Mutations in an antibody Fv directed at an archaeal MoaD/ThiS family protein

The antibody covers a surface made of short helical stretches, neighbouring strands and the C-terminal tail of a MoaD/ThiS family protein from a Candidatus Bathyarchaeota archaeon. All structures here are computed predictions, and every outcome comes from assessing their interfaces, not from measurement.

Target sequence: MIMRVLFKFYGNLMNYFGEKASIEVEEGVTVQEALMKLKLVDGTPAYASIFVNTHLQMFIVFVSGKHADLNTRLKGENVEVTVLPPIMGG

Starting Fv: VH: EVQLVESGGGLVQPGRSLRLSCAASGFTFSDYFMHWVRQVPGKGLEWVSGISPLGNIKGYVKSVKGRFTISRDNAKNSLYLQMNSLRAEDTALYYCVKVRITLEDGDSDRSWGQGTLVTVSS VL: DIQMTQSPSTLSASVGDRVTITCRASQSIKDYLAWYQQKPGKAPKFLIYKASTLARGTPSRFSGSGDGTEFSLTISSLQPDDFATYYCLETFNPTPTFGQGTKVEIK

Predicted structure:
Amino acid sequence: MIMRVLFKFYGNLMNYFGEKASIEVEEGVTVQEALMKLKLVDGTPAYASIFVNTHLQMFIVFVSGKHADLNTRLKGENVEVTVLPPIMGG
Amino acid sequence: EVQLVESGGGLVQPGRSLRLSCAASGFTFSDYFMHWVRQVPGKGLEWVSGISPLGNIKGYVKSVKGRFTISRDNAKNSLYLQMNSLRAEDTALYYCVKVRITLEDGDSDRSWGQGTLVTVSS
Amino acid sequence: DIQMTQSPSTLSASVGDRVTITCRASQSIKDYLAWYQQKPGKAPKFLIYKASTLARGTPSRFSGSGDGTEFSLTISSLQPDDFATYYCLETFNPTPTFGQGTKVEIK
Repeated sequence: MIMRVLFKFYGNLMNYFGEKASIEVEEGVTVQEALMKLKLVDGTPAYASIFVNTHLQMFIVFVSGKHADLNTRLKGENVEVTVLPPIMGG
Repeated sequence: EVQLVESGGGLVQPGRSLRLSCAASGFTFSDYFMHWVRQVPGKGLEWVSGISPLGNIKGYVKSVKGRFTISRDNAKNSLYLQMNSLRAEDTALYYCVKVRITLEDGDSDRSWGQGTLVTVSS
Repeated sequence: DIQMTQSPSTLSASVGDRVTITCRASQSIKDYLAWYQQKPGKAPKFLIYKASTLARGTPSRFSGSGDGTEFSLTISSLQPDDFATYYCLETFNPTPTFGQGTKVEIK
């Protein structure tokens, strides 16, 4: 089953992905697996960016408003994933 | 009333260990990202480490990575910093800091403790 | 790693003066900048976040501005309570960085 994931990015991740990105993925993929299918703002595949920079593991993840992590499996038809730095709002 | 009380500081020789504690009250501890920030007396502030509300995400400044371990016990409303292989440059006043994690902008009350002094000297 | 540079390091001023402190980031941090005030023997006090939004309890004489790499904190009319050291903090990166501080002292 194909689902739609809307990502909202904060902090330095915006330099890689922009403020928002959406993608269609198979239900049951993890947050990290879905992120790796995105393209960066420069059009390159995301997987190289993740392997070059391991700071992604320091970010906080919410799935549909609930605290989650990079290994959380996504379910449903439409899901919002928010990725935040450890300190928000400066 | 929000309170953060640090303890466990003291005078130690280089290469030794200390464990700092921060006792929290007056808020729902498990909702907050917690941080350690240090300040060399008479000098500026340095972020040292942070830990997510559930304790599963931890970050460290480069100079302490591999030597310091942040942890929390949400049942005891306590934050910890295990400091191993201490160096003279780790000498500082260590502050416990709470920061709310929310999708909504709104927690402008970022509370700091009064600090616990760590002195690393021969 | 990002570098945060404050200027001046020390500022001498009189009550009633308009003072401005600057903070420069080595690369863009957009508006992910906070300001803190610290008095001797006290923990830092949270003043401003998102570059320009006053934290609860921050007097209206404080204002912040900037976006990208250049930021300022302005006190429109300096009060006796405002003699302190001020720090900027970037939170754009997952390992936050403080500026080195600006001491505002009585002329």

Numbering runs sequentially along each chain and follows no antibody convention. In the starting model, both antibody chains meet the target's tail, from Pro86 to Gly90. The heavy chain also covers the strand residues Ile60, Phe62 and Thr82, the light chain covers the stretch from Gly11 to Asn15, and both reach Met58. Each variant is made from the best design so far, called the template, and is compared with it.

The first variant carries heavy-chain F33L. Phe33, in CDR-H1, rests against the target's Ile60 and Pro86. The mutation is predicted to be very harmful. The model cannot place this variant reliably, so its contacts are unknown. Leucine is still hydrophobic, which suggests that the breadth and flatness of the ring matter, as they often do against a proline.

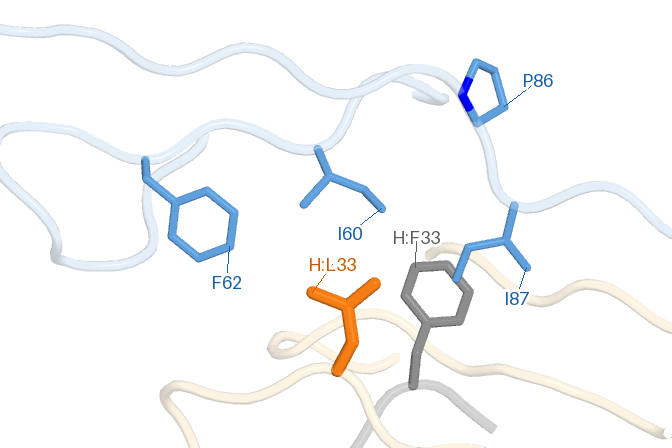
Heavy-chain F33L is shown near target Ile60, Phe62, Pro86 and Ile87, with the old side chain gray, the new one orange and target residues blue. Only one of the repeated predictions is pictured each time, with dashes for its possible hydrogen bonds; the description keeps to bonds found in a majority of the models.

Light-chain Y32F alters a CDR-H1-independent part of the site, where Tyr32 of CDR-L1 lies against target Gly11 and Met14 and hydrogen-bonds to the Gly11 backbone. The variant ranks far lower, and no dependable arrangement of the complex emerges. Because only the hydroxyl is removed, the loss of that hydrogen bond is the likely cause.

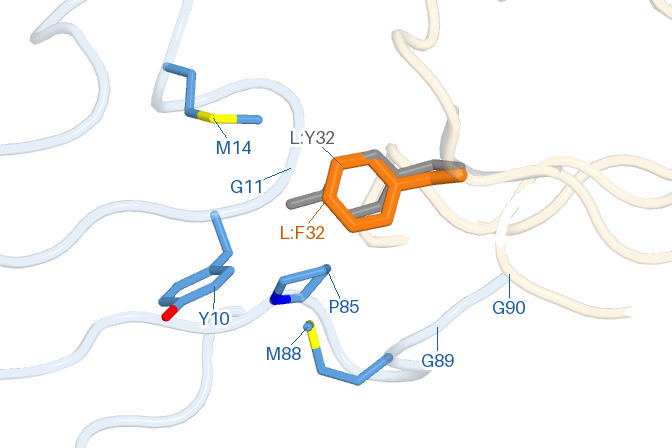
Light-chain Y32F is overlaid on the template's pose near target Tyr10, Gly11, Met14 and Met88.

In CDR-L3, light-chain T91R replaces a threonine that touches target Ile87 and Gly90 and hydrogen-bonds to the backbone of the latter. By the model, this variant is less likely to bind. Its placement is uncertain, but a long, charged arginine probably fits poorly where a compact side chain sits close to the tail.

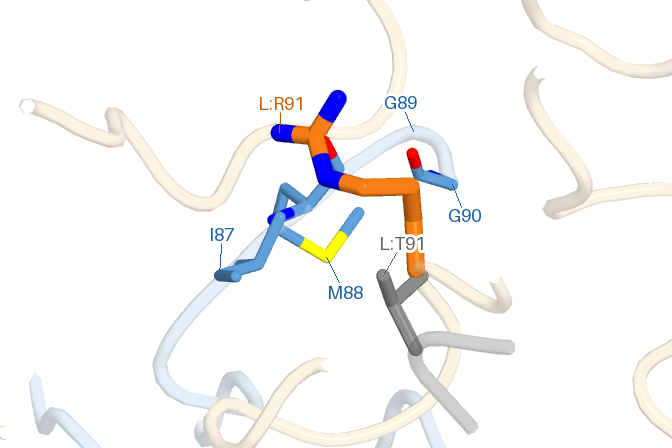
Light-chain T91R is overlaid on the template's pose beside target Ile87, Met88, Gly89 and Gly90.

Heavy-chain T102V changes a CDR-H3 residue that only grazes target Leu84. It is predicted to destabilize the complex greatly, leaving no well-defined binding mode. So slight a contact does not explain the result. Valine has nearly the shape of threonine, so the hydroxyl may help maintain the loop's conformation.

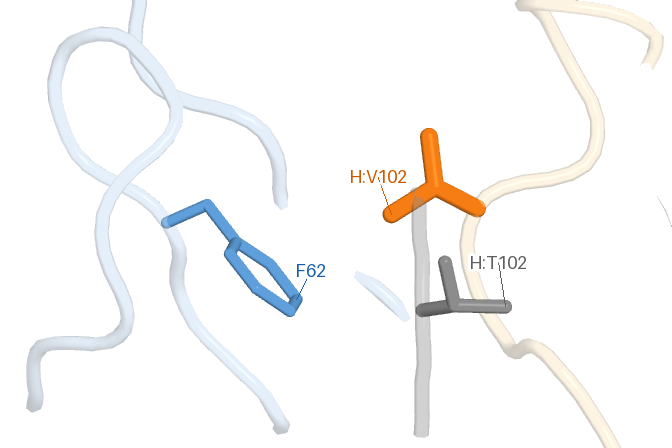
Heavy-chain T102V is shown with target Phe62.

Light-chain Y32R returns to the tyrosine that contacts target Gly11 and Met14. The variant is much less likely to bind, by the model, and has no trustworthy geometry. Arginine can donate hydrogen bonds and phenylalanine has a ring, yet neither substitutes. The site seems to need the ring and the hydroxyl together.

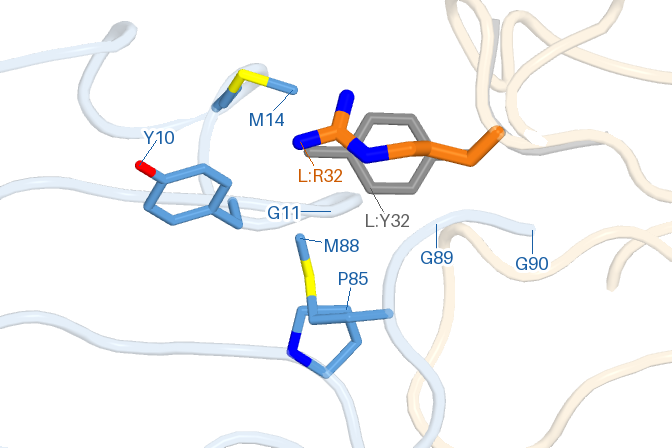
Light-chain Y32R is superimposed on the template's pose near target Tyr10, Gly11, Met14 and Pro85.

The next mutation is light-chain F92I. Phe92, in CDR-L3, covers target Gly11, Asn12 and Asn15, and its backbone hydrogen-bonds to that of Asn12. The modelled interface deteriorates sharply, to the point that new contacts cannot be assigned. Isoleucine branches close to the main chain, so it may disturb the backbone pairing while offering less flat surface than the ring.

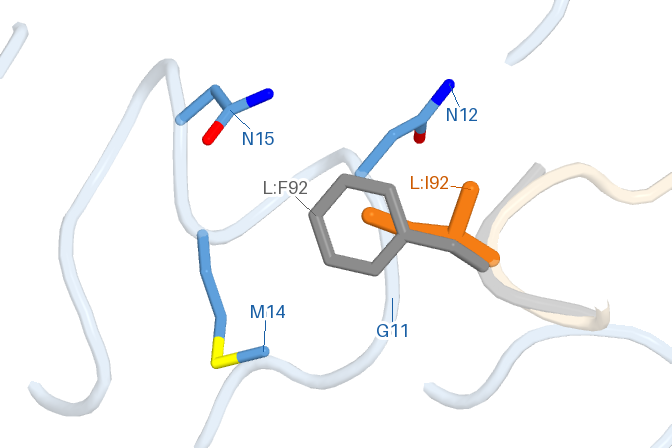
Light-chain F92I is overlaid on the template's pose with target Gly11, Asn12, Met14 and Asn15.

Heavy-chain I57S changes a CDR-H2 isoleucine that leans on target Gln57 and Met58. The mutation is predicted to be helpful. The new serine hydrogen-bonds to the backbone of target Gln57, and a small polar group plausibly suits this accessible stretch of main chain better than a bulky hydrocarbon does. This variant becomes the template.

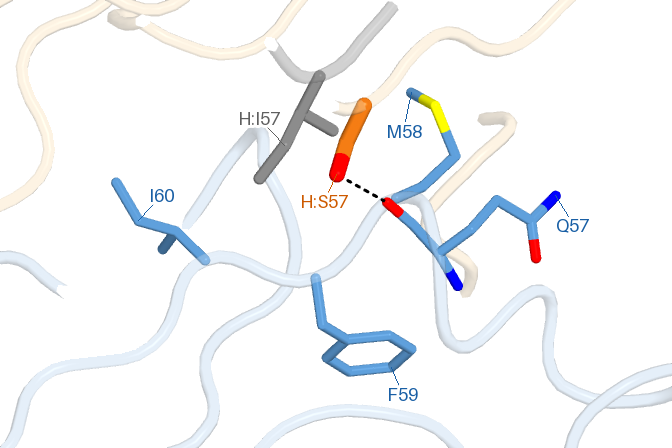
Heavy-chain I57S is shown beside target Gln57, Met58, Phe59 and Ile60.

Heavy-chain G50L adds a side chain at the start of CDR-H2, where Gly50 makes only marginal contact with target Met58. The variant ranks far below the template, and the model settles on no reliable orientation. Although leucine is chemically a good partner for methionine, there may be no room for it here.

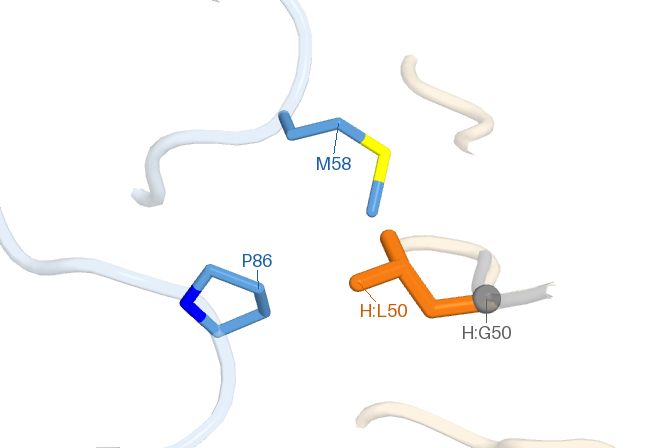
Heavy-chain G50L is overlaid on the template's pose near target Met58 and Pro86.

One variant combines heavy-chain P53A and G59Y, both in CDR-H2. Pro53 brushes target His67, and Gly59 brushes target Met58. The pair is predicted to be harmless, ranking about level with the template, which is kept. Ala53 remains at the fringe of His67, while Tyr59 lies against target His55, Gln57 and Met58. The antibody shifts, however, and contacts are lost between heavy-chain Ile101 and target Phe62 and between light-chain Tyr32 and target Met88. Gains in one place appear to be offset by losses elsewhere.

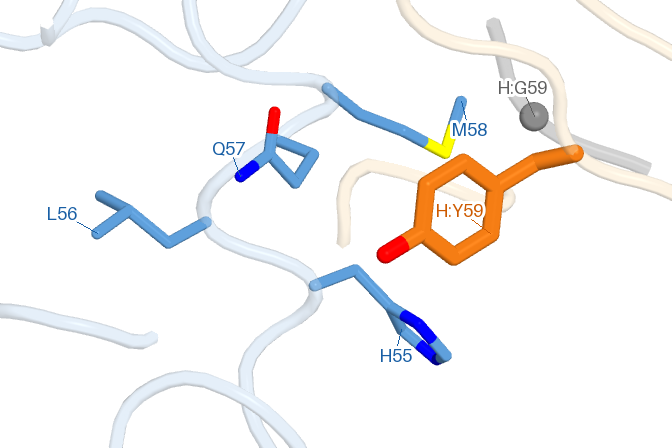
Heavy-chain G59Y is shown with target His55, Leu56, Gln57 and Met58.

Heavy-chain S57A and V99L are also made together. Ser57 bonds to the backbone of target Gln57, and Val99, in CDR-H3, sits against target Ile87. The combination is predicted to destabilize the complex severely, and it yields no credible docked structure. Alanine cannot make the serine's side-chain hydrogen bond, and leucine may crowd Ile87, but the two effects cannot be separated.

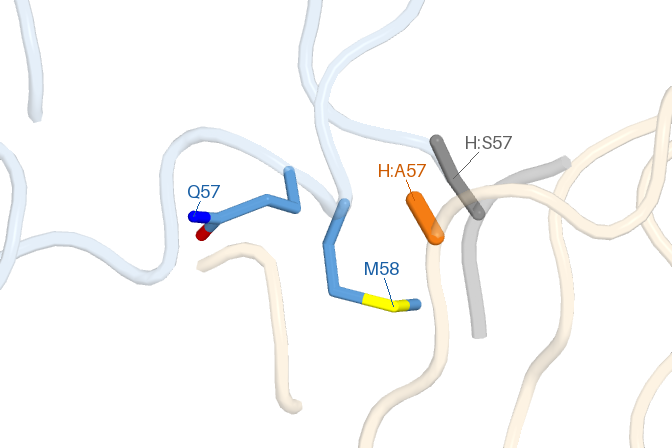
Heavy-chain S57A is shown beside target Gln57 and Met58.

Heavy-chain G50D puts an acidic residue in place of the glycine at the edge of target Met58. This is predicted to be highly harmful, with the antibody's position left unresolved. Burying a carboxylate near nonpolar groups would be costly, though the similar result with leucine points to lack of space as a shared cause.

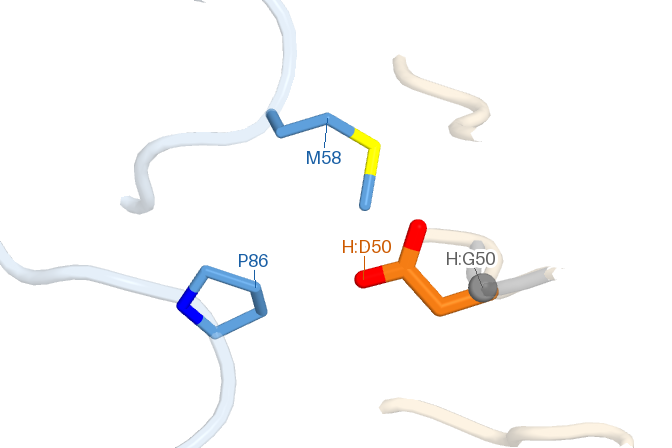
Heavy-chain G50D is superimposed on the template's pose with target Met58 and Pro86.

Another variant pairs heavy-chain G59S with light-chain F92S. The glycine scarcely reaches target Met58, whereas the phenylalanine spans target Gly11, Asn12 and Asn15. The variant ranks much lower, and its contacts cannot be read with confidence. Loss of the ring would agree with the F92I result, but a contribution from G59S is not excluded.

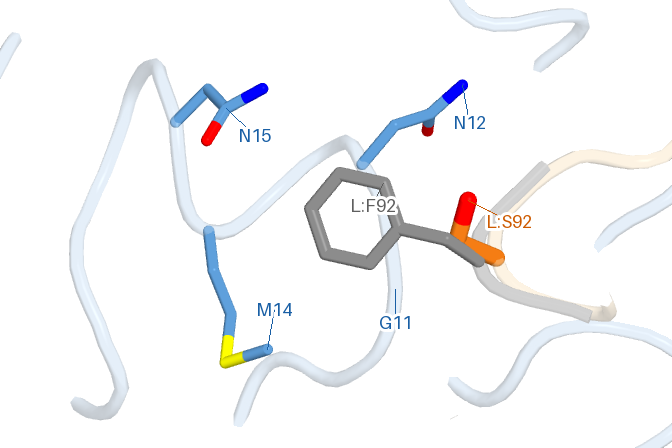
Light-chain F92S is overlaid on the template's pose near target Gly11, Asn12, Met14 and Asn15.

Light-chain T53S removes a methyl group from a CDR-L2 residue that has no consistent contact with the target. The modelled interface improves, and the mutation joins heavy-chain I57S in the template. Ser53 has no consistent contact either, so the contacts do not account for the gain. An indirect effect on the loop is possible.

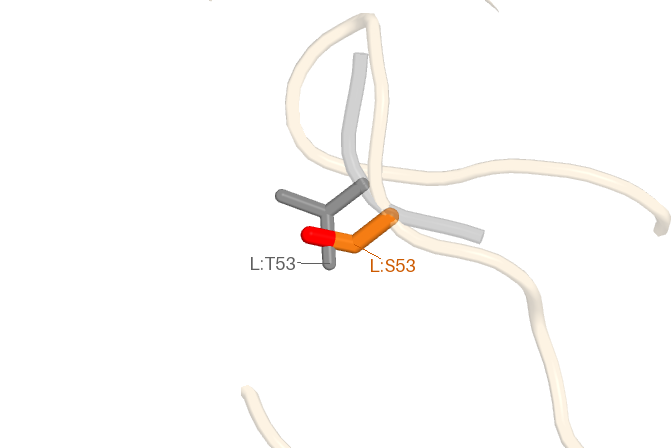
Light-chain T53S is shown with no target residue near enough to be drawn.

Heavy-chain P53E and V99T together alter the proline that skims target His67 and the valine that meets target Ile87. The variant ranks higher and becomes the template. Glu53 hydrogen-bonds to His67, while Thr99 keeps the Ile87 contact and adds a hydrogen bond to the backbone of target Pro86. Nearby, heavy-chain Ile101 gains contact with target Pro86 and Met88. Glutamate probably supplies reach and an acceptor that proline lacks, and threonine adds a donor without outgrowing valine's space. Neither mutation is tested alone, so the credit belongs to the pair.

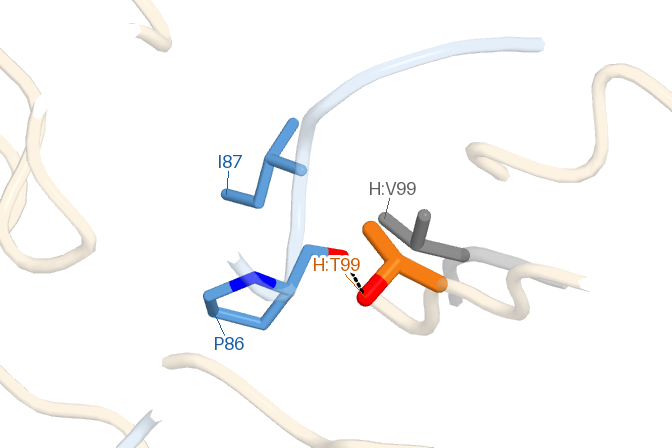
Heavy-chain V99T is shown beside target Pro86 and Ile87.

Heavy-chain G50K places a flexible, basic side chain at the glycine bordering target Met58. The modelled interface deteriorates greatly, and no reliable complex is obtained. Hydrophobic, acidic and basic replacements all fare alike, which suggests a constraint of space or backbone shape more than one of charge.

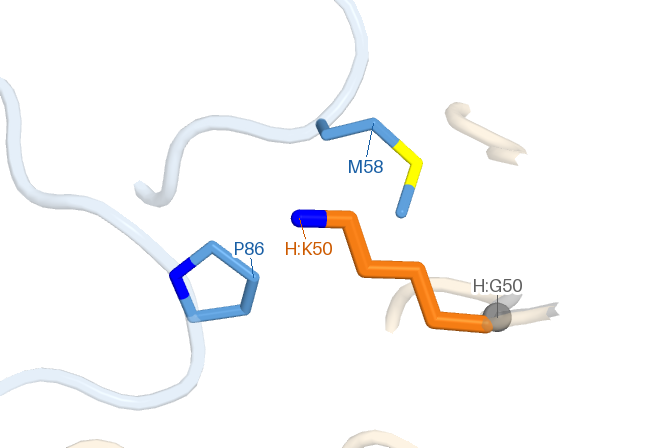
Heavy-chain G50K is overlaid on the template's pose beside target Met58 and Pro86.

The best design overall carries heavy-chain P53E, I57S and V99T with light-chain T53S. It ranks far higher than the starting Fv, and its interface is predicted with confidence.

Final Fv: VH: EVQLVESGGGLVQPGRSLRLSCAASGFTFSDYFMHWVRQVPGKGLEWVSGISELGNSKGYVKSVKGRFTISRDNAKNSLYLQMNSLRAEDTALYYCVKTRITLEDGDSDRSWGQGTLVTVSS VL: DIQMTQSPSTLSASVGDRVTITCRASQSIKDYLAWYQQKPGKAPKFLIYKASSLARGTPSRFSGSGDGTEFSLTISSLQPDDFATYYCLETFNPTPTFGQGTKVEIK

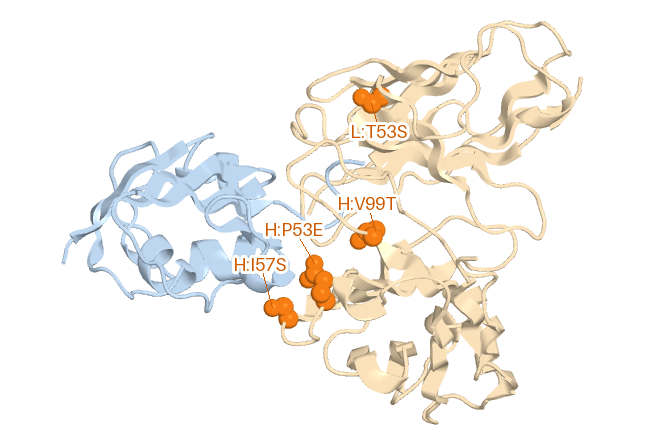
The whole final complex is shown with the target pale blue, the antibody pale orange and the side chains that differ from the start as orange spheres.

Against this target, the predictions favor a binder that surrounds the tail and holds the adjoining surface with aromatic rings. Heavy-chain Phe33 lies on target Met58 and Pro86, light-chain Phe92 covers the region around target Asn12, and light-chain Tyr32 supplies both a ring and a hydrogen bond to target Gly11. In the final model, heavy-chain Ile101 and Leu103 add nonpolar contact with the strands, and light-chain Pro94 meets target Met58, Phe59 and Pro86, though these three antibody positions are not varied.

The predictions also favor small hydroxyl-bearing side chains where the target's backbone is within reach: heavy-chain Ser57 at target Gln57, heavy-chain Thr99 at target Pro86, and light-chain Thr91 at target Ile87. Heavy-chain Glu53, favored together with Thr99, provides a partner for target His67. Heavy-chain Thr102 and light-chain Ser53 are preferred for reasons the contacts do not reveal. The changes to avoid, by the model, are removing the aromatic rings, deleting the hydroxyl of light-chain Tyr32 or heavy-chain Thr102, placing a long charged residue at light-chain position 91, and adding bulk at heavy-chain Gly50.